Engineer: This site mixes charged side chains with small hydrophobic patches and aromatic rings, so a binder has to cover the greasy parts without stranding the charges. We have a 71-residue minibinder against a DUF7673 domain-containing protein from Pseudomonadota.

The target is: MNESTRTDQVASLEKLLRIATQSDTGQARVIATVLASCYNGYRFKVDLTDLRLLDTDLLEHVINVLRLDHSPVQEVHRYFKNGGQIWEQMIKDWGLEKPRRARD

The starting binder is: QDFFFFPLEENIDEKVSAILRVAYSDIEENKGDKAAAEKSVAKAVAQLKKQGVEEKEIKKYYDFFQKLIQQ

Modelled complex:
Amino acid sequence: MNESTRTDQVASLEKLLRIATQSDTGQARVIATVLASCYNGYRFKVDLTDLRLLDTDLLEHVINVLRLDHSPVQEVHRYFKNGGQIWEQMIKDWGLEKPRRARD
Amino acid sequence: QDFFFFPLEENIDEKVSAILRVAYSDIEENKGDKAAAEKSVAKAVAQLKKQGVEEKEIKKYYDFFQKLIQQ
Repeated sequence: MNESTRTDQVASLEKLLRIATQSDTGQARVIATVLASCYNGYRFKVDLTDLRLLDTDLLEHVINVLRLDHSPVQEVHRYFKNGGQIWEQMIKDWGLEKPRRARD
Repeated sequence: QDFFFFPLEENIDEKVSAILRVAYSDIEENKGDKAAAEKSVAKAVAQLKKQGVEEKEIKKYYDFFQKLIQQ
């Protein structure tokens, strides 16, 4: 049972990553911030009220990813070849890098 | 740019893709422990069979993972 649950959660992770890297919508930006925060919670924070922008099915996928990352067997980017490069490119494309560290 | 570790068709079944990603991740974590990596491959093959993946396609994935283990 744990095995199929993790597989379903990783399927949600891939779907969200495709949206965050292949779409230019407000929902895709929110998804990108969630994925960035899972990847590095020190560098990236998510405004939880932004989740209100998500269609219900996308919110369900976000919740699946949060369940995956709650008790992580593996970091989210390690499910993808060149995952670190993929996340850093997504971060750059959305301009996510600076909002928290700019206070320093 | 291909965001995924396989140059797979864009219409690959989501569960099949997830099975492959779990296996990829587990094999990479077990670099230096080939016996554990082989168990991860066997697990993935069993899951692919349960999803109804053709034996010819399963062999392609198996061969890829075997090459990955040997790196």

Analyst: All structures and binding effects here are computational predictions, with no experimental measurements behind them. The binder's first helix lies against the target's helical surface, and its N-terminal loop reaches toward target Phe80 and Lys81. We compare each mutant with the working design, the best so far.

Engineer: Does A18K+Y24F make the binder stick better?

Analyst: No, predicted binding is far worse. In the first helix, binder Ala18 sits against target Thr7, Val10 and Ala11, and binder Tyr24 against target Lys81. The mutant has no reliable pose. Lysine may crowd the alanine's spot, but the two mutations can't be separated here.

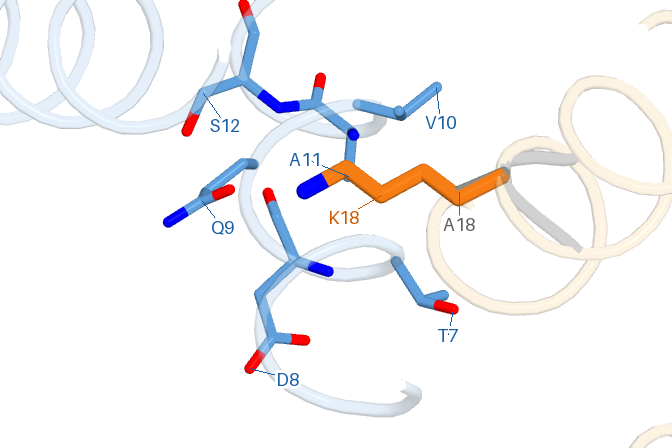
A18K overlaid on the earlier pose near target Thr7, Val10 and Ala11, with the old side chain gray, the new one orange and target residues blue. In every panel, a dashed line is a polar contact in that particular model; the text follows the consensus of the predictions, so the two can differ.

Engineer: What is the expected outcome of A18L?

Analyst: Probably much weaker binding, with no dependable placement on the target. Leucine is hydrophobic and suits a helix, so its size is the likely problem against target Thr7, Val10 and Ala11.

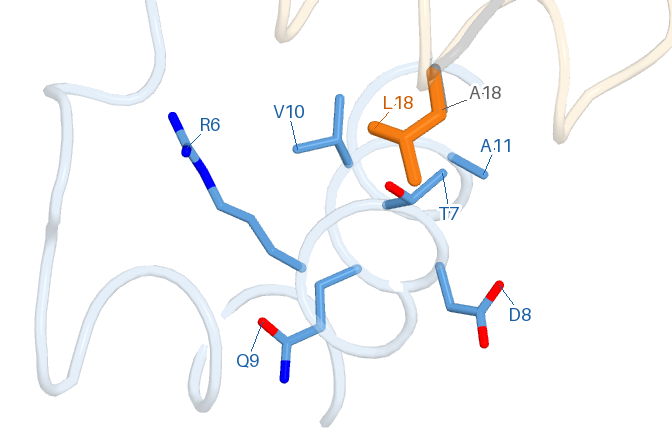
A18L overlaid on the earlier pose near target Thr7, Val10 and Ala11.

Engineer: Assume Q1S+E29A. Is binding predicted to drop?

Analyst: No, it's predicted to rise, and this becomes the working design. Binder position 1 has no steady contact either way. Binder Glu29 hydrogen-bonds to target Gln74, which alanine only grazes. That bond seems dispensable, though the contacts don't explain the gain.

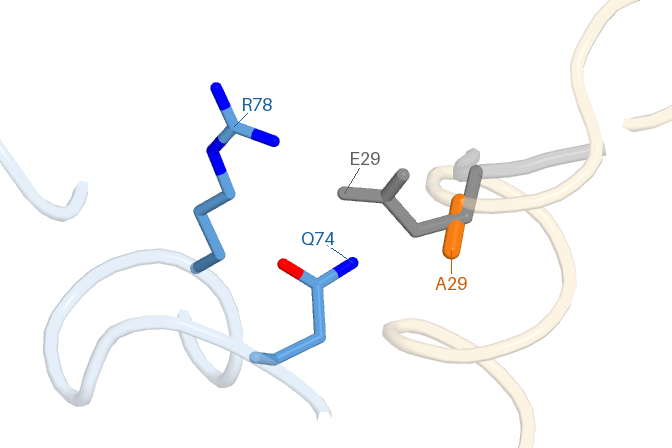
E29A with target Gln74 and Arg78.

Engineer: Does V22S+S25W tighten binding?

Analyst: No, it is predicted to weaken greatly, and the pose becomes uncertain. Binder Val22 rests on target Arg6 and Val10, while binder Ser25 hydrogen-bonds to target Gln74 and lies against Tyr79. Either lost hydrophobic contact or tryptophan's bulk could be responsible.

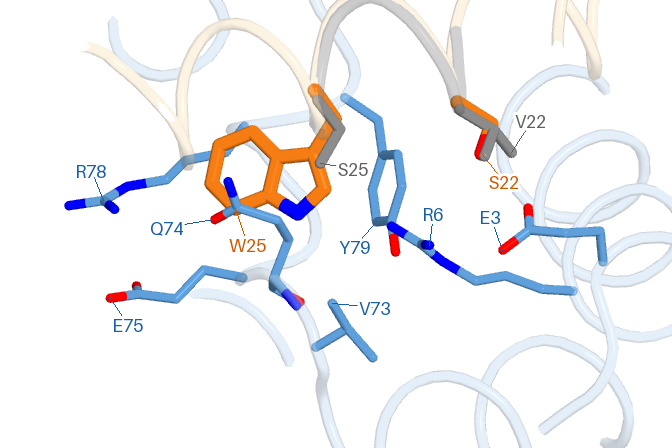
V22S+S25W overlaid on the earlier pose near target Arg6, Gln74 and Tyr79.

Engineer: What should we expect from E14Y+A18Y?

Analyst: Probably a large loss of binding, with no convincing pose. Binder Glu14 only brushes the target around Lys15, whereas binder Ala18 is closely packed. Given the leucine result, a ring at 18 is the likelier culprit.

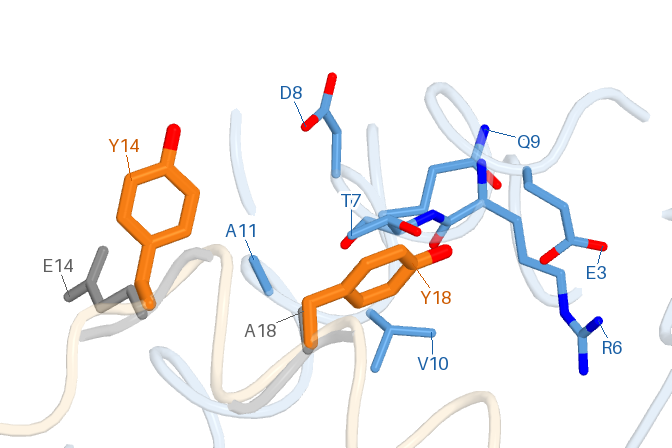
E14Y+A18Y overlaid on the earlier pose near target Thr7, Val10 and Ala11.

Engineer: Suppose we introduce D13S+S17R. Does predicted binding fall?

Analyst: No, it rises, and we keep both. Binder Ser17, in the first helix, hydrogen-bonds to target Glu14; arginine lies along that glutamate and forms a salt bridge, despite nearby target Arg18. Binder Glu14 also gains a salt bridge to target Lys15. Charge pairing plausibly helps, though D13S, a loop mutation with no steady contact, may contribute.

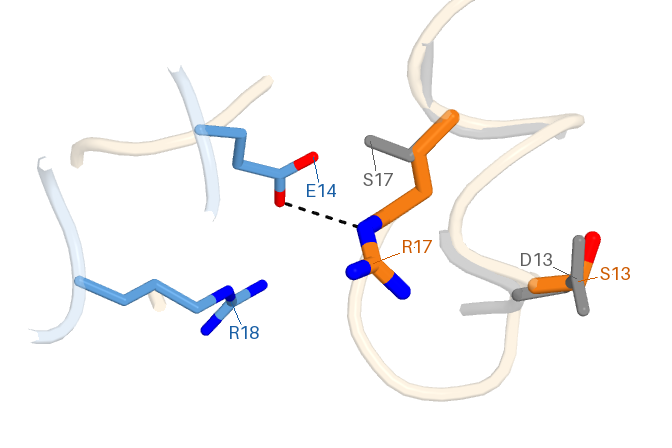
D13S+S17R with target Glu14 and Arg18.

Engineer: Does Y24P+S25D improve the grip?

Analyst: No, predicted binding is far poorer, with no trustworthy pose. Binder Tyr24 leans on target Lys81, and binder Ser25 bonds to target Gln74 through both backbone and side chain. Proline may disrupt the helix, and aspartate may fit poorly beside target Tyr79.

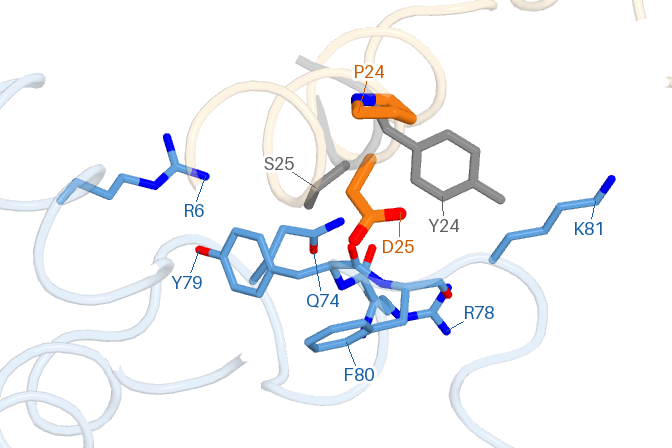
Y24P+S25D overlaid on the earlier pose near target Gln74, Tyr79 and Lys81.

Engineer: What is the likely result of S25P?

Analyst: Probably sharply diminished binding, and the placement becomes unreliable. Proline lacks both serine's hydroxyl and a backbone amide hydrogen, so it could distort the helix just where it meets target Gln74 and Tyr79.

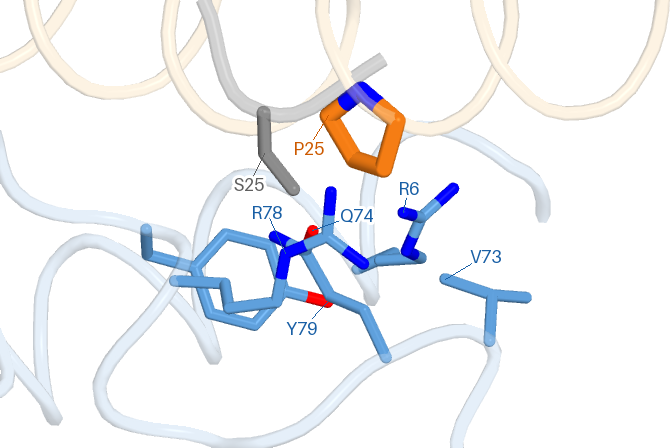
S25P with target Gln74, Arg78 and Tyr79.

Engineer: With F3M+S25K, is binding predicted to drop?

Analyst: Yes, steeply, and no firm pose emerges. Binder Phe3, in the N-terminal loop, covers target Thr21 and Ile86. Methionine gives up that ring, while lysine puts a long charged chain where serine meets target Gln74 and Tyr79. Either could hurt.

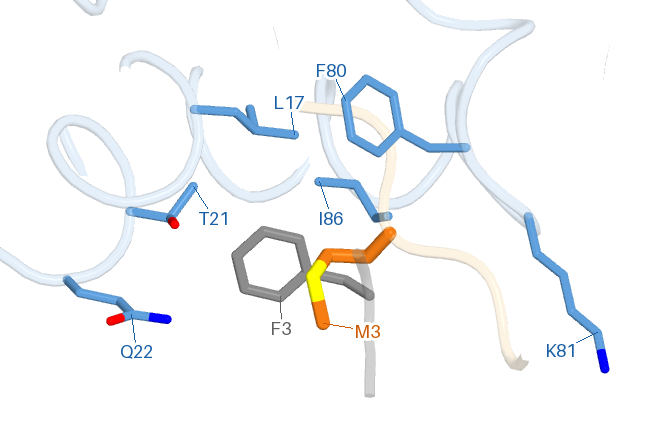
F3M overlaid on the earlier pose near target Thr21 and Ile86.

Engineer: Does S25A make it stick better?

Analyst: Yes, predicted binding improves greatly, giving a new working design. Alanine loses serine's hydroxyl but nestles against target Gln74, Arg78 and Tyr79, and binder Asp26 picks up a hydrogen bond to target Gln74. I infer that this spot wants a small, helix-friendly residue, which also fits the tryptophan, aspartate, proline and lysine mutants.

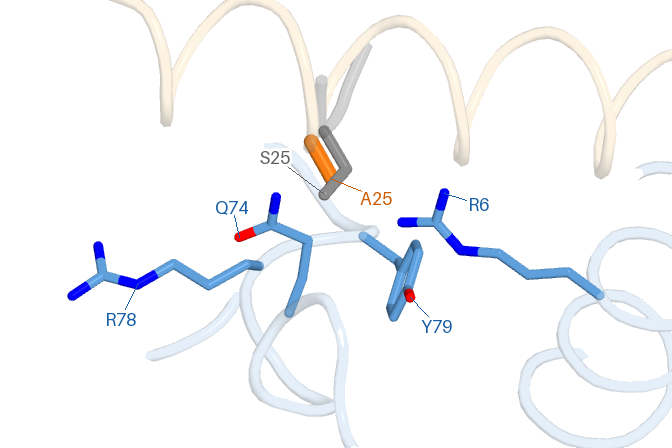
S25A with target Gln74, Arg78 and Tyr79.

Engineer: What is the expected outcome of F4L+L68E?

Analyst: Probably improved binding, so both carry forward. By now binder Phe4 only skims target Lys81; leucine forms a backbone-to-backbone hydrogen bond with it. Binder Phe6 gains a backbone hydrogen bond to target Asn82, and binder Val22 meets target Arg6, though binder Ala25 loses target Arg78. The loop may be better seated, but L68E, in the third helix without steady target contact, could share the credit.

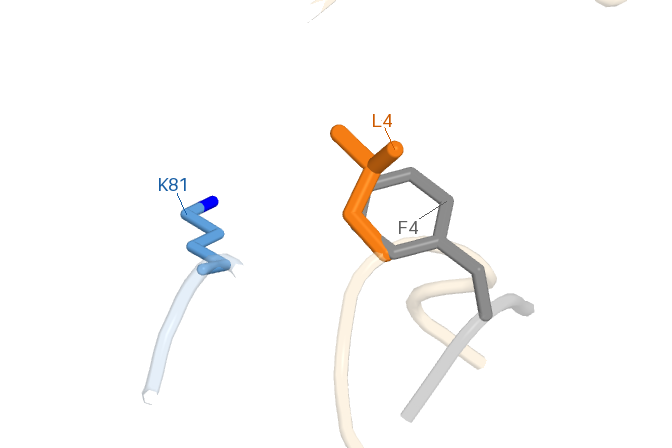
F4L with target Lys81.

Engineer: Assume F6I. Does predicted binding drop?

Analyst: Yes, it drops. In the working design, binder Phe6 lies among target Glu14, Leu17, Arg18, Phe80 and Ile86. Isoleucine keeps no steady contact, suggesting that this patch needs a broad nonpolar ring.

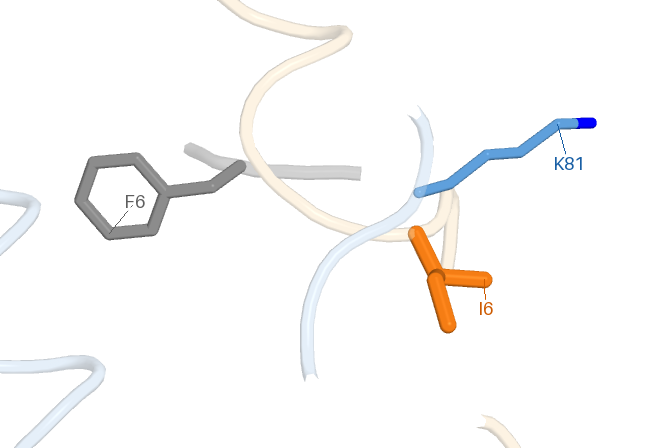
F6I near target Lys81, with the old binder overlaid on the new pose.

Engineer: Does Q51E strengthen binding?

Analyst: No, predicted binding stays roughly level, so we keep glutamine. This second-helix position makes no steady target contact either way. Binder Lys15 loses its salt bridge to target Asp8, at no evident cost.

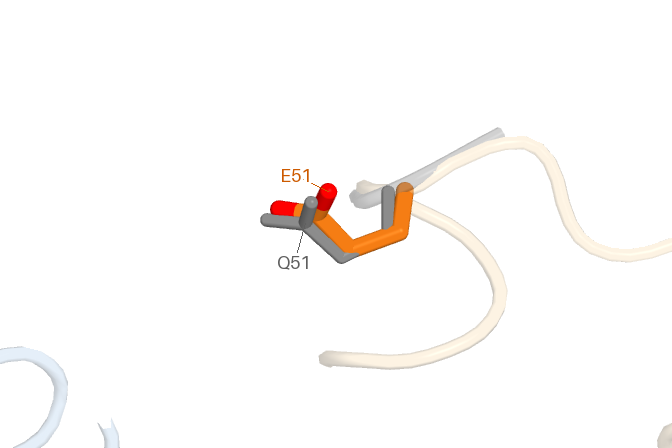
Q51E, with no target residue close enough to draw.

Engineer: What do you expect from A18K+A29W?

Analyst: Probably far weaker binding, without a credible pose. Binder Ala29 only grazes target Gln74 and Arg78, and tryptophan's effect there isn't isolated. Lysine at 18 again seems too large for the space against target Thr7, Val10 and Ala11.

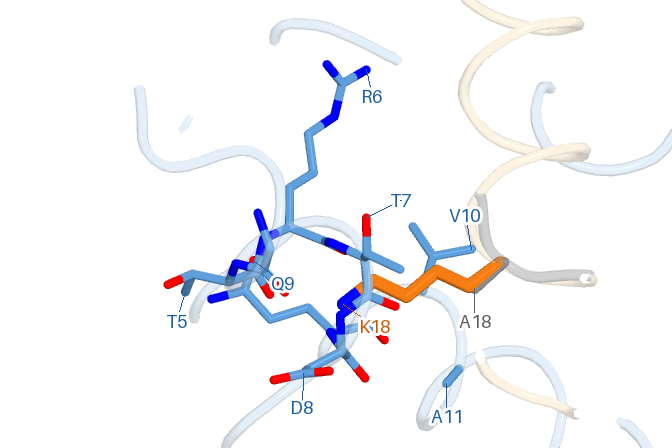
A18K overlaid on the earlier pose near target Thr7, Val10 and Ala11.

Engineer: If we make F5L+V22A, is binding predicted to fall?

Analyst: Yes, a long way, and the pose is uncertain. Binder Phe5 rests on target Lys81 and Asn82, and binder Val22 on target Arg6 and Val10. Both mutations shrink a hydrophobic contact, so either could account for it.

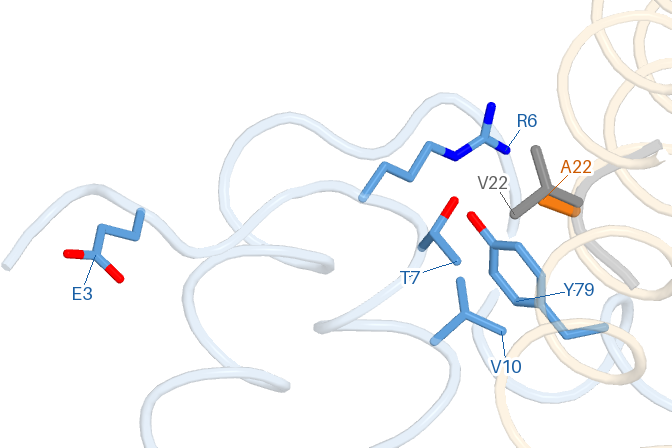
V22A with target Arg6, Val10 and Tyr79.

Engineer: Does L4G+P7H help it bind?

Analyst: No, predicted binding worsens. Glycine loses leucine's backbone bond to target Lys81, and histidine loses proline's light contact with target Arg18 and Gln22. Binder Ser1 and Phe3 find new contacts, but binder Phe5 leaves target Asn82 and binder Phe6 leaves target Glu14 and Leu17. Added flexibility may let the loop slip.

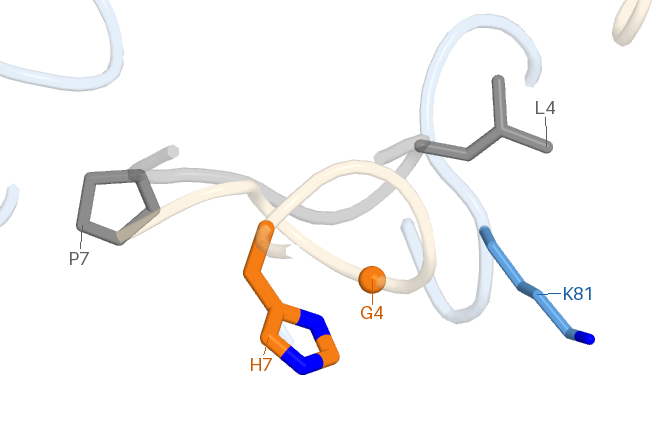
L4G+P7H near target Lys81, with the old binder overlaid on the new pose.

Engineer: What is the expected outcome of P7I?

Analyst: Probably greatly diminished binding. Like proline, isoleucine hardly touches the target, yet binder Leu4 and Phe5 lose their hold on target Lys81, and binder Phe6 loses target Glu14. Proline's rigid backbone likely positions its neighbours, consistent with the histidine mutant.

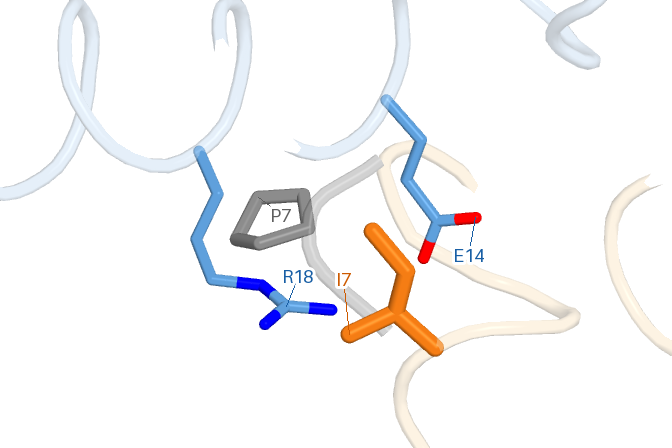
P7I near target Glu14 and Arg18, with the old binder overlaid on the new pose.

Engineer: Assume V22I. Is binding predicted to drop?

Analyst: No, it's predicted to stay about level, and valine remains. Isoleucine keeps the contacts with target Arg6 and Val10 and adds Thr7. There appears to be room for the extra carbon, but little reward.

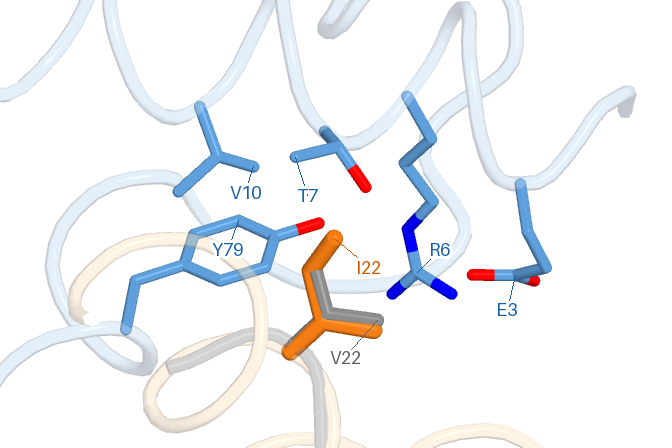
V22I with target Arg6, Thr7 and Val10.

Engineer: Does F6H make the binder stick better?

Analyst: No, predicted binding declines. Histidine makes no steady contact, and binder Leu4 and Phe5 lose their contacts with target Lys81. Binder Arg21 now lies against target Glu14, but also near the like-charged target Arg18. A smaller, polar ring seems unable to replace phenylalanine against target Leu17, Phe80 and Ile86.

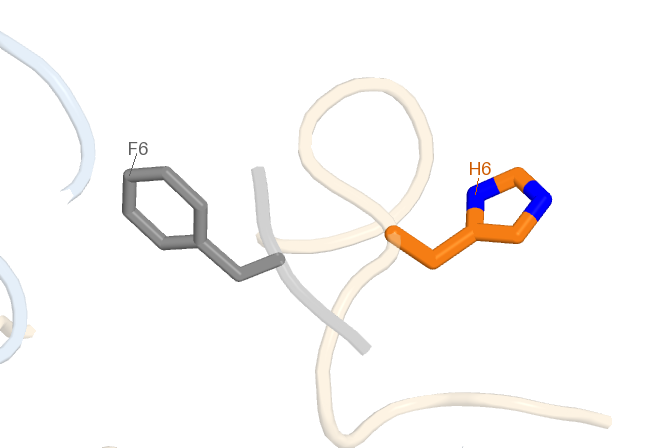
F6H, with the old binder overlaid on the new pose and no target residue close enough to draw.

Engineer: Which design comes out best overall?

Analyst: The one carrying Q1S+F4L+D13S+S17R+S25A+E29A+L68E. It is predicted to bind far better than the start, with a confidently modelled interface.

Its sequence is: SDFLFFPLEENISEKVRAILRVAYADIEANKGDKAAAEKSVAKAVAQLKKQGVEEKEIKKYYDFFQKEIQQ

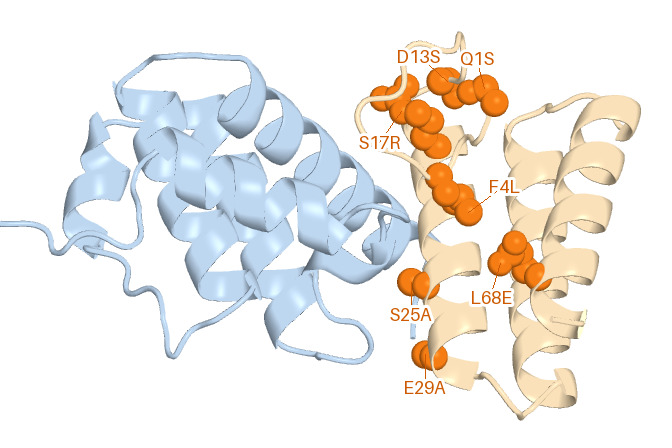
The final complex, with the target pale blue, the binder pale orange and side chains that differ from the start as orange spheres.

Engineer: So what does this target want from a binder?

Analyst: The predictions favor a close-fitting helix with alanine at binder position 18, against target Thr7, Val10 and Ala11, and at 25, against target Gln74 and Tyr79. Between them, binder position 22 suits valine or isoleucine. Charged partners surround these contacts: binder Arg17 and Arg21 pair with target Glu14, binder Glu14 with target Lys15, and binder Asp26 with target Arg6, though none is tested alone.

In the binder's loop, the predictions favor Phe6 on the hydrophobic patch and Pro7 apparently holding it there, with Leu4's backbone and Phe5's ring against target Lys81. They argue against bulk at 18 or 25, proline at 25, and replacing Phe6 or Pro7. Smaller residues at 22 and charges at 25 also look risky, although those appear only in paired mutations.